# Side chains at the interface between a minibinder and an acetyltransferase

The target was bacterial ribosomal protein S18-alanine N-acetyltransferase.

Target sequence: MRRRHVAEVLPIEHASYPRPWTAGVFHSEIEMMRRGERHYLIARDGNEIVGYGGVMFVVDDAHVTNIAVAARRQRQGIATRLLAELAWDAIDHGCVALTLEVRVSNTGAQALYREFGFVPAGVRKRYYENVEDAIVMWCNDLALPEYRDRLRELCPEVDR

Starting minibinder: MSEVERVAYEVKDKLVRALEKGERAYKRGEITLEEFQEVARAAQDAYDEKFGPVDENNLQADLQVVEPIFVLFLRELRLIYERMQ

In silico complex, binder last:
């Protein structure tokens, strides 16, 4: 993701989150990428941005900040590809663990994260809109050689 | 270092010390794994209660300070679980 992409990312952000990031927040996060503290990806179909995601790096852990896909492009494996790319980027950064938050009501995303080797690690009460709990999940297998095989099985389109 | 950053580190360090006490109690057989998990959940809740959920009015400060320090806390918890195995 670059500063020039933010204008195309904002409509997806506004459609995906009830409290969307502003352009200023995206620009601040892109600045943190220059310091090696963040990594943000875009997903394209031709010239169209159809999704994005990012991680924050803290020591040897990566924390997924967001994954979003344009509403009309959902259920086409784009979120799975973004998660696989972020997991590979965390591995390439030298991370040993990847963590995220997910709505307790989002059983589909939780099932996908379990397939990627995430397990529940805690709860952040009323994390979403002050009303819905988040499950904190982590995957601490990133350094294992067999985890690379798992990523290749889950998303063979993203091979590193 | 900002005042928010300093307070967040102090809270994180206090909560990590509480987890380490729970780890020792678990290793001595004084509490179960489930009881330790309750201590861990309470520590996570205490961090969020102090700083609140990610707030749209403070989002930039939350992303630059509050959330990275929470990830440091999660890292310490992960390392404790690894030692408990």
């Amino acid at each position: 993701m670059r500063r020039r992409h933010v204008a195309e990312v904002l409509p997806i952000e506004h459609a995906s989150y009830p409290r969307p990031w502003t352009a200023g927040v995206f620009h601040s996060e892109i600045e943190m990428m220059r310091r090696g503290e963040r990594h943000y990806l875009i997903a394209r179909d031709g010239n169209e941005i159809v999704g994005y995601g990012g991680v924050m790096f803290v020591v040897d852990d990566a924390h997924v900040t967001n994954i979003a896909v344009a509403a009309r492009r959902q259920r086409q494996g784009i979120a799975t590809r973004l998660l696989a790319e972020l997991a590979w980027d965390a591995i390439d950064h030298g991370c040993v663990a990847l963590t995220l938050e997910v709505r307790v009501s989002n059983t589909g995303a939780q099932a996908l994260y379990r397939e990627f080797g995430f397990v529940p690690a805690g709860v952040r009460k009323r994390y979403y809109e002050n009303v819905e709990d988040a499950i904190v999940m982590w995957c601490n297998d990133l350094a294992l050689p067999e985890y690379r095989d798992r990523l290749r099985e889950l998303c063979p389109e993203v091979d590193r | 270092m900002s005042e928010v950053e300093r307070v967040a580190y102090e809270v994180k360090d206090k909560l990590v010390r509480a987890l380490e006490k729970g780890e020792r109690a678990y290793k001595r057989g004084e509490i179960t794994l489930e009881e330790f998990q309750e201590v861990a959940r309470a520590a996570q809740d205490a961090y969020d209660e102090k700083f609140g959920p990610v707030d749209e009015n403070n989002l930039q400060a939350d992303l630059q300070v509050v959330e990275p320090i929470f990830v440091l806390f999660l890292r310490e918890l992960r390392l404790i679980y690894e030692r408990m195995q």

All structures and effects on binding described here were computed, and none was tested by experiment.

## The two helices and their connecting loop

In the first trial, grafting Arg75→Gly onto the starting design was predicted to loosen its grip on the target greatly. Arg75, in binder helix 3, had rested against the target's Val59 and Asp61 and formed a salt bridge with Asp60. The variant could not be placed reliably on the target. Glycine removes both charge and packing surface and tends to destabilize helices, any of which may have contributed.

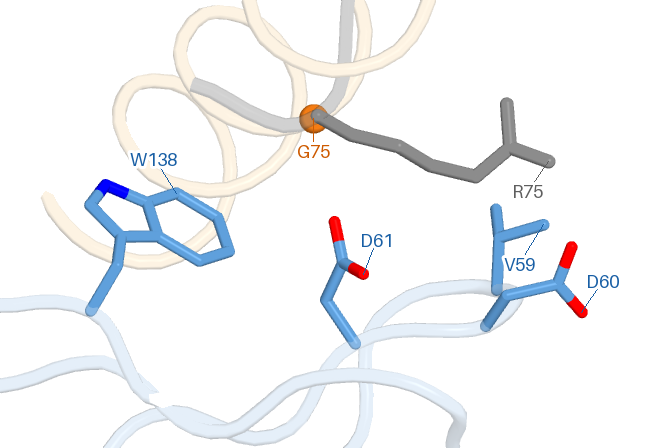
Arg75→Gly, with the old side chain in gray, the new residue in orange and target Val59, Asp60, Asp61 and Trp138 in blue. Throughout, dashed lines are the polar contacts of just the one model drawn; a bond that most other predictions lack is treated as absent in the text.

Once Gln44→Ile and Gln60→His were made in the starting design, the modeled interaction was severely undermined. Gln44, in helix 2, had hydrogen-bonded to the target backbone at Ala121 and Val123, and Gln60, in helix 3, to the target's Ser28. No dependable complex emerged, and this trial alone could not separate the mutations.

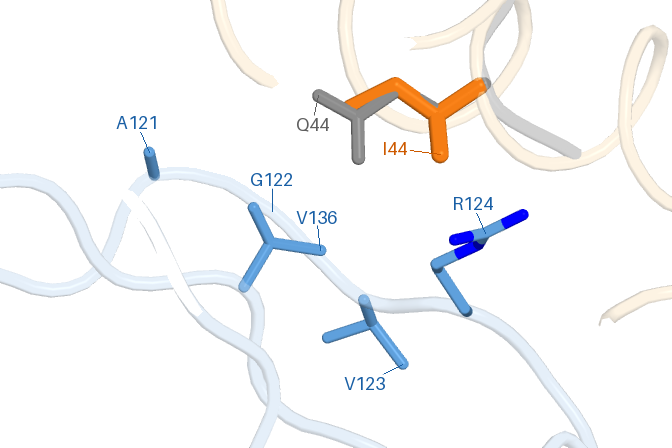
Gln44→Ile overlaid on the earlier pose, near target Ala121 through Arg124 and Val136.

Relative to the starting design, Gln44→Ile alone was predicted to strongly disfavor complex formation. The binder's position was again uncertain, so this mutation sufficed without His60. An isoleucine side chain cannot form hydrogen bonds, which suggests that this design depended on those made by Gln44.

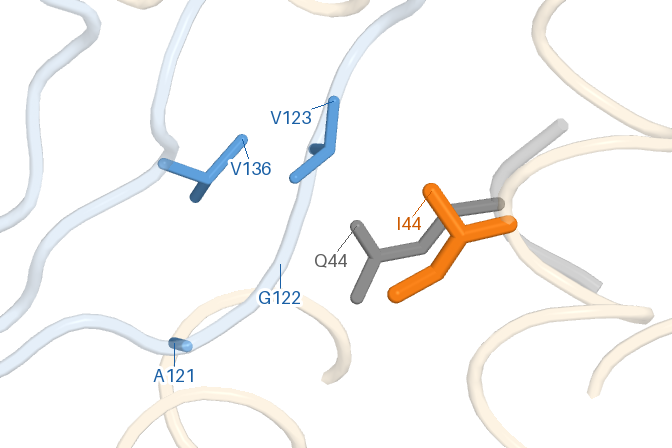
Gln44→Ile superimposed on the earlier pose, beside target Ala121, Gly122, Val123 and Val136.

Introducing Leu59→Glu loosened the starting design's predicted grip. This loop leucine had lain against the target's Trp21 and Val25, a hydrophobic patch probably ill suited to a carboxylate, and glutamate found no lasting partner. Nearby, binder Glu56 lost its salt bridge to target Arg19, while binder Gln60 shifted from target Ser28 to Pro20 and Val25.

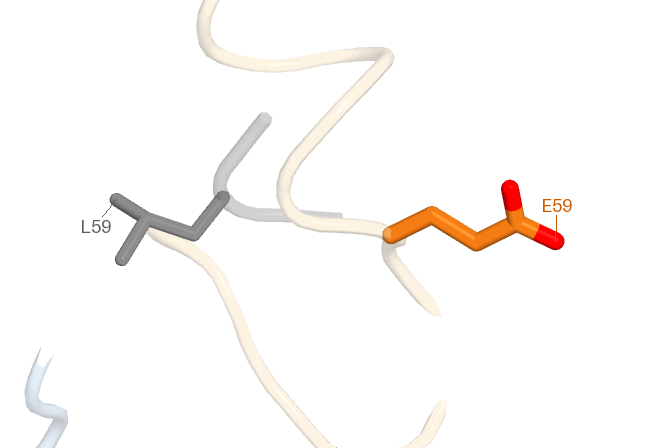
Leu59→Glu, with the old binder overlaid on the new pose and no target residue near enough to draw.

With Gln44→Ile and Asp45→Glu in place, the computed interaction was much weaker than at the start. Asp45, in helix 2, had leaned on the target's Lys125, and the variant gave no trustworthy arrangement for comparison. Because Ile44 was already damaging alone, the effect of lengthening the acidic side chain remained unknown.

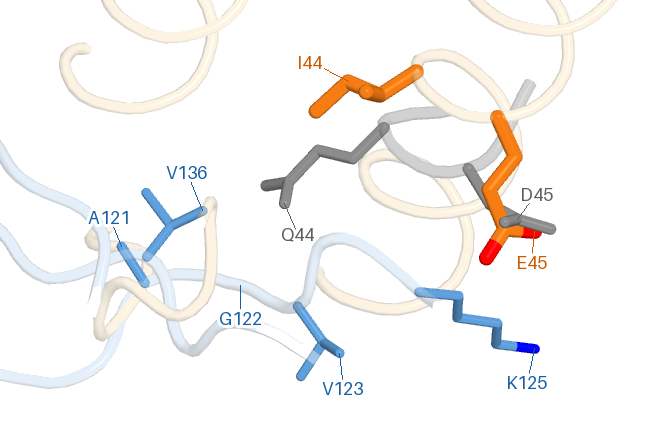
Gln44→Ile and Asp45→Glu overlaid on the earlier pose, near target Ala121, Val123, Lys125 and Val136.

Compared with the starting design, Gln44→Tyr with Tyr81→Ile was expected to disfavor complex formation heavily. The model settled on no clear binding mode. A bulky tyrosine might not reproduce Gln44's hydrogen bonds, while isoleucine lacks the ring that Tyr81, in helix 3, had offered to the target's Trp138. Either change could have been responsible.

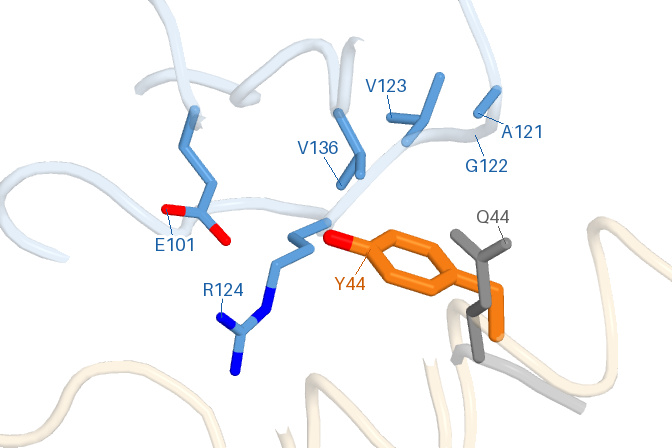
Gln44→Tyr superimposed on the earlier pose, near target Glu101, Ala121 through Arg124 and Val136.

Grafting Gln60→Asn and Leu74→Glu onto the starting design sharply loosened its modeled grip. No reliable placement was found. Asparagine shortened the side chain that had reached the target's Ser28, and glutamate put a charge where Leu74, in helix 3, had met the target's Val136. Burying an unpaired charge is generally costly, but neither mutation was tried alone.

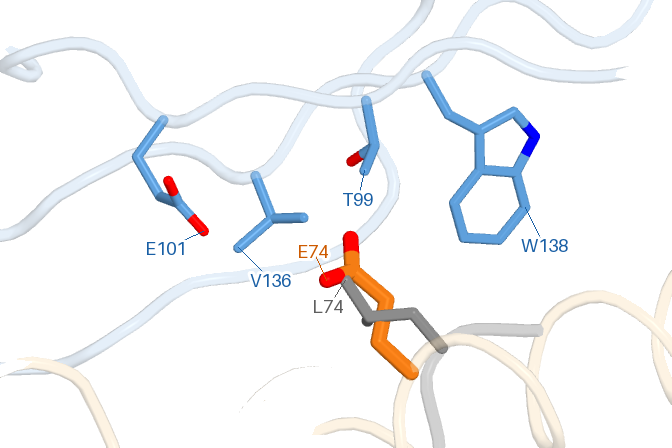
Leu74→Glu overlaid on the earlier pose, among target Thr99, Glu101, Val136 and Trp138.

Once Asp48→Glu and Leu63→Asn were made, the predicted interaction was badly undermined, and the starting design remained the best design so far. Asp48, in helix 2, had formed a salt bridge with the target's Arg124, and Leu63, in helix 3, had packed against its Trp21. Altered salt-bridge geometry or lost hydrophobic contact might explain this, but there was no credible complex to inspect.

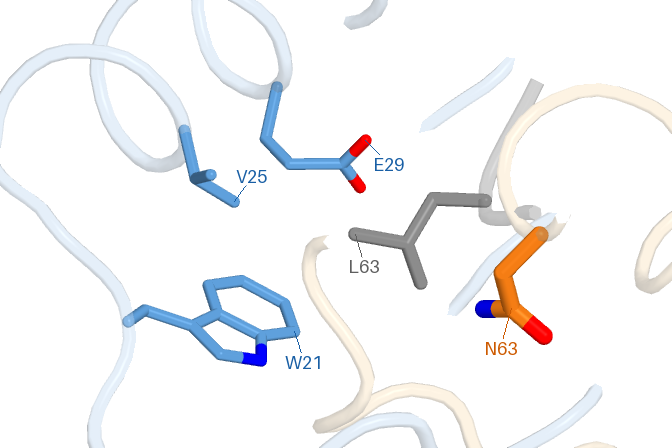
Leu63→Asn superimposed on the earlier pose, near target Trp21, Val25 and Glu29.

## Helix 2 and the target segment from Ala121 to Asn130

Relative to the starting design, Arg41→Gln with Asp55→Arg was predicted to favor complex formation strongly, and both were carried forward. Neither original residue had held a steady contact. Gln41 now lay against the target's Val123 and hydrogen-bonded to its backbone, whereas Arg55 stayed unengaged. Binder Asp45 also gained a salt bridge to target Lys125, and binder Gln64 and Leu74 reached target Met32 and Thr99, respectively. The gain could not be assigned to either mutation alone.

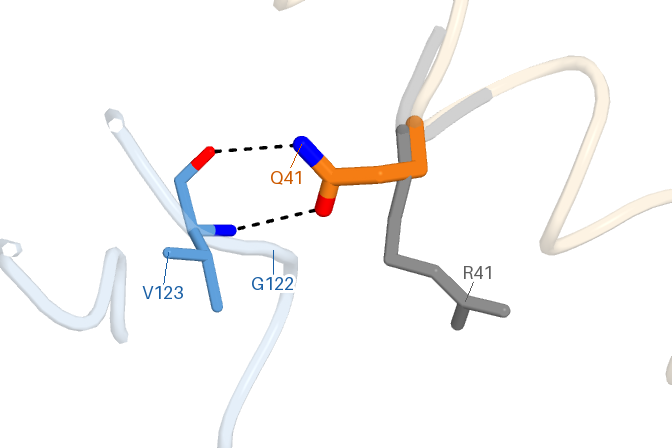
Arg41→Gln beside target Gly122 and Val123.

Adding Glu56→Lys to the best design so far left its predicted grip about the same, and the mutation was not kept. Glutamate's salt bridge to the target's Arg19 gave way to lysine packing against its Tyr127, while binder Pro53 lost contact with that tyrosine. The gains and losses may have roughly canceled.

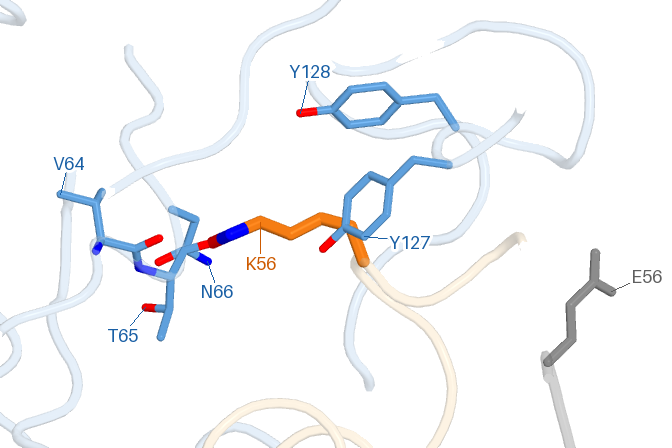
Glu56→Lys, with the old binder overlaid on the new pose, near target Val64 through Asn66, Tyr127 and Tyr128.

Once Gln44→Ile was made in the design carrying Gln41 and Arg55, the modeled interaction was strengthened, giving a new best design so far. Here Gln44 had only grazed the target, without its former hydrogen bonds, and isoleucine settled against the target's Arg124. With Gln41 now bonded to the same target strand, position 44 was plausibly free to take a nonpolar side chain. A mutation's effect can thus reverse when its surroundings change.

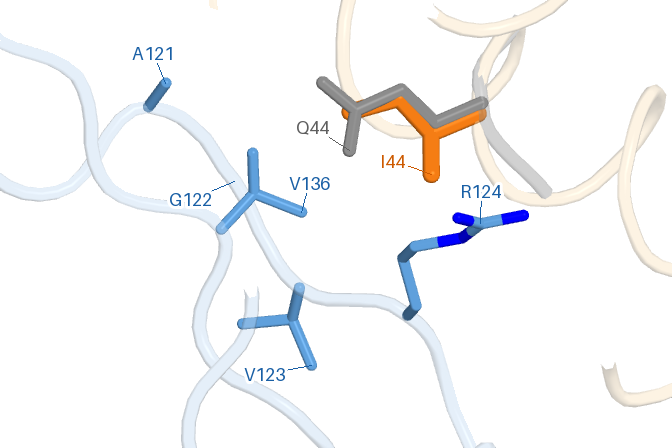
Gln44→Ile beside target Ala121 through Arg124 and Val136.

Against the best design so far, Gly52→Arg favored complex formation in the model and was retained. Glycine had made no lasting contact, but arginine hydrogen-bonded to the backbone of target Lys125. It also approached the like-charged target Arg126, a cost perhaps offset by a new salt bridge between that residue and binder Glu49. Replacing glycine may have steadied helix 2 as well. Elsewhere, binder Glu56 traded its salt bridge with target Arg19 for a hydrogen bond to Asn130, and binder Leu59 left target Trp21.

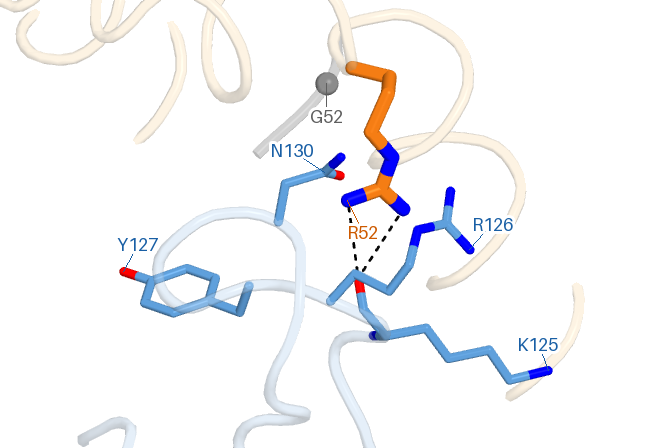
Gly52→Arg near target Lys125, Arg126, Tyr127 and Asn130.

Grafting Asp48→Glu and Arg55→Glu onto the best design so far loosened its computed grip, so neither was kept. Glu48 preserved the packing and salt bridge with target Arg124. Arg55 had by now lain against target Tyr127 and bonded through its own backbone to target Arg19, whereas Glu55 merely brushed Arg19. The links from binder Glu49 and Arg52 to target Arg126 and Lys125 also disappeared. These losses apparently outweighed renewed contacts with target Trp21 and Ser28, though either mutation could have caused the shift.

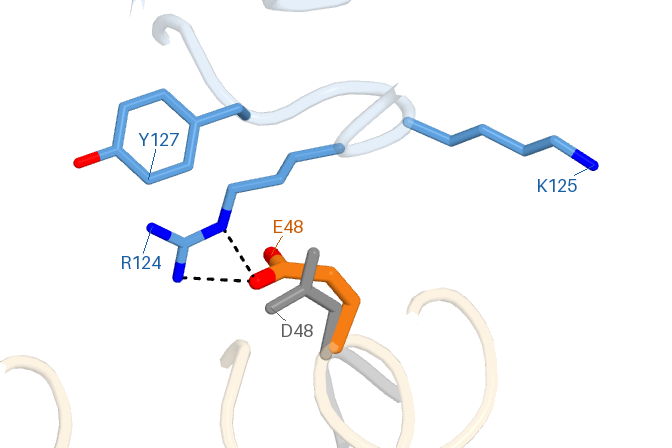
Asp48→Glu beside target Arg124, Lys125 and Tyr127.

## Charged and polar contacts across both helices

After Arg52→Lys and Arg78→Glu were made, the predicted interaction was far weaker than in the best design so far, and both were dropped. Lys52 lost the hydrogen bond to target Lys125 but stayed near the positive Arg126. In helix 3, Glu78 still touched the target's Trp138 and Asn140, but arginine's salt bridges to Asp60 and Asp61 were gone. An acid is probably a poor match for that acidic loop, although its share of the loss was not isolated.

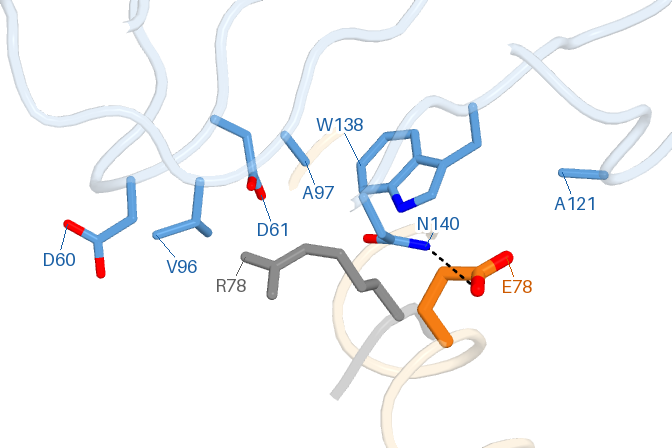
Arg78→Glu among target residues including Asp60, Asp61, Ala97, Trp138 and Asn140.

Relative to the best design so far, Gln60→Ala was predicted to leave complex formation essentially unaffected and was not adopted. Glutamine had hydrogen-bonded to the target backbone at Pro20 and Thr22 and rested on Trp21 and Val25, while alanine scarcely reached Val25. The contacts did not explain why so much could be lost at so little cost.

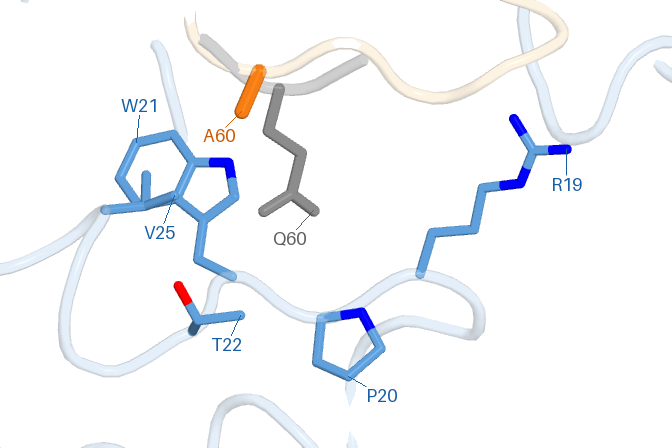
Gln60→Ala near target Arg19 through Thr22 and Val25.

## The whole interface

The best design overall carried Arg41→Gln, Gln44→Ile, Gly52→Arg and Asp55→Arg. Its interface was modeled with confidence, and it was predicted to bind far better than the start.

Final sequence: MSEVERVAYEVKDKLVRALEKGERAYKRGEITLEEFQEVAQAAIDAYDEKFRPVRENNLQADLQVVEPIFVLFLRELRLIYERMQ

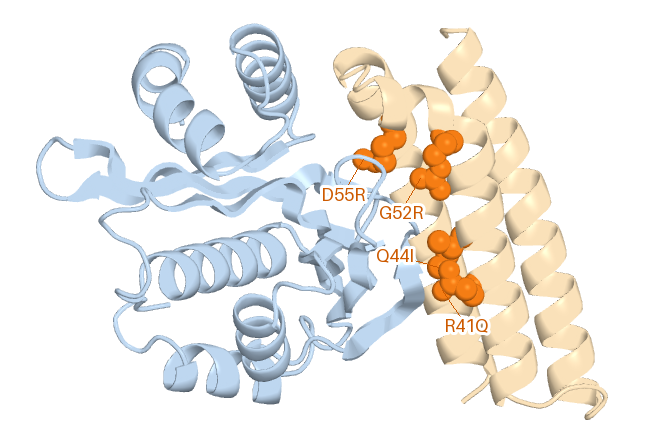
The final complex, with the target in pale blue, the binder in pale orange and side chains that differ from the start as orange spheres.

Along binder helix 2, the predictions favored hydrogen bonds to the target backbone, supplied by Gln41 and Arg52, and acids at positions 45, 48 and 49 facing the target's basic stretch from Arg124 to Arg126. Arg55 accompanied these against target Tyr127. Nonpolar Ile44 was favored only with Gln41 and Arg55 present.

Along helix 3, the favored designs kept Arg75 and Arg78 opposite target Asp60 and Asp61. They also kept hydrophobic or aromatic side chains at positions 71, 72, 74, 77 and 81 against target Val58, Val136 and Trp138, while position 60 tolerated alanine in the final design.

The predictions argued against glycine at 75, glutamate at 59, and removing Gln44 while it still hydrogen-bonded to the target. Acids at 55, 74 and 78 and asparagine at 63 also looked worth avoiding, though that evidence came only from paired mutations.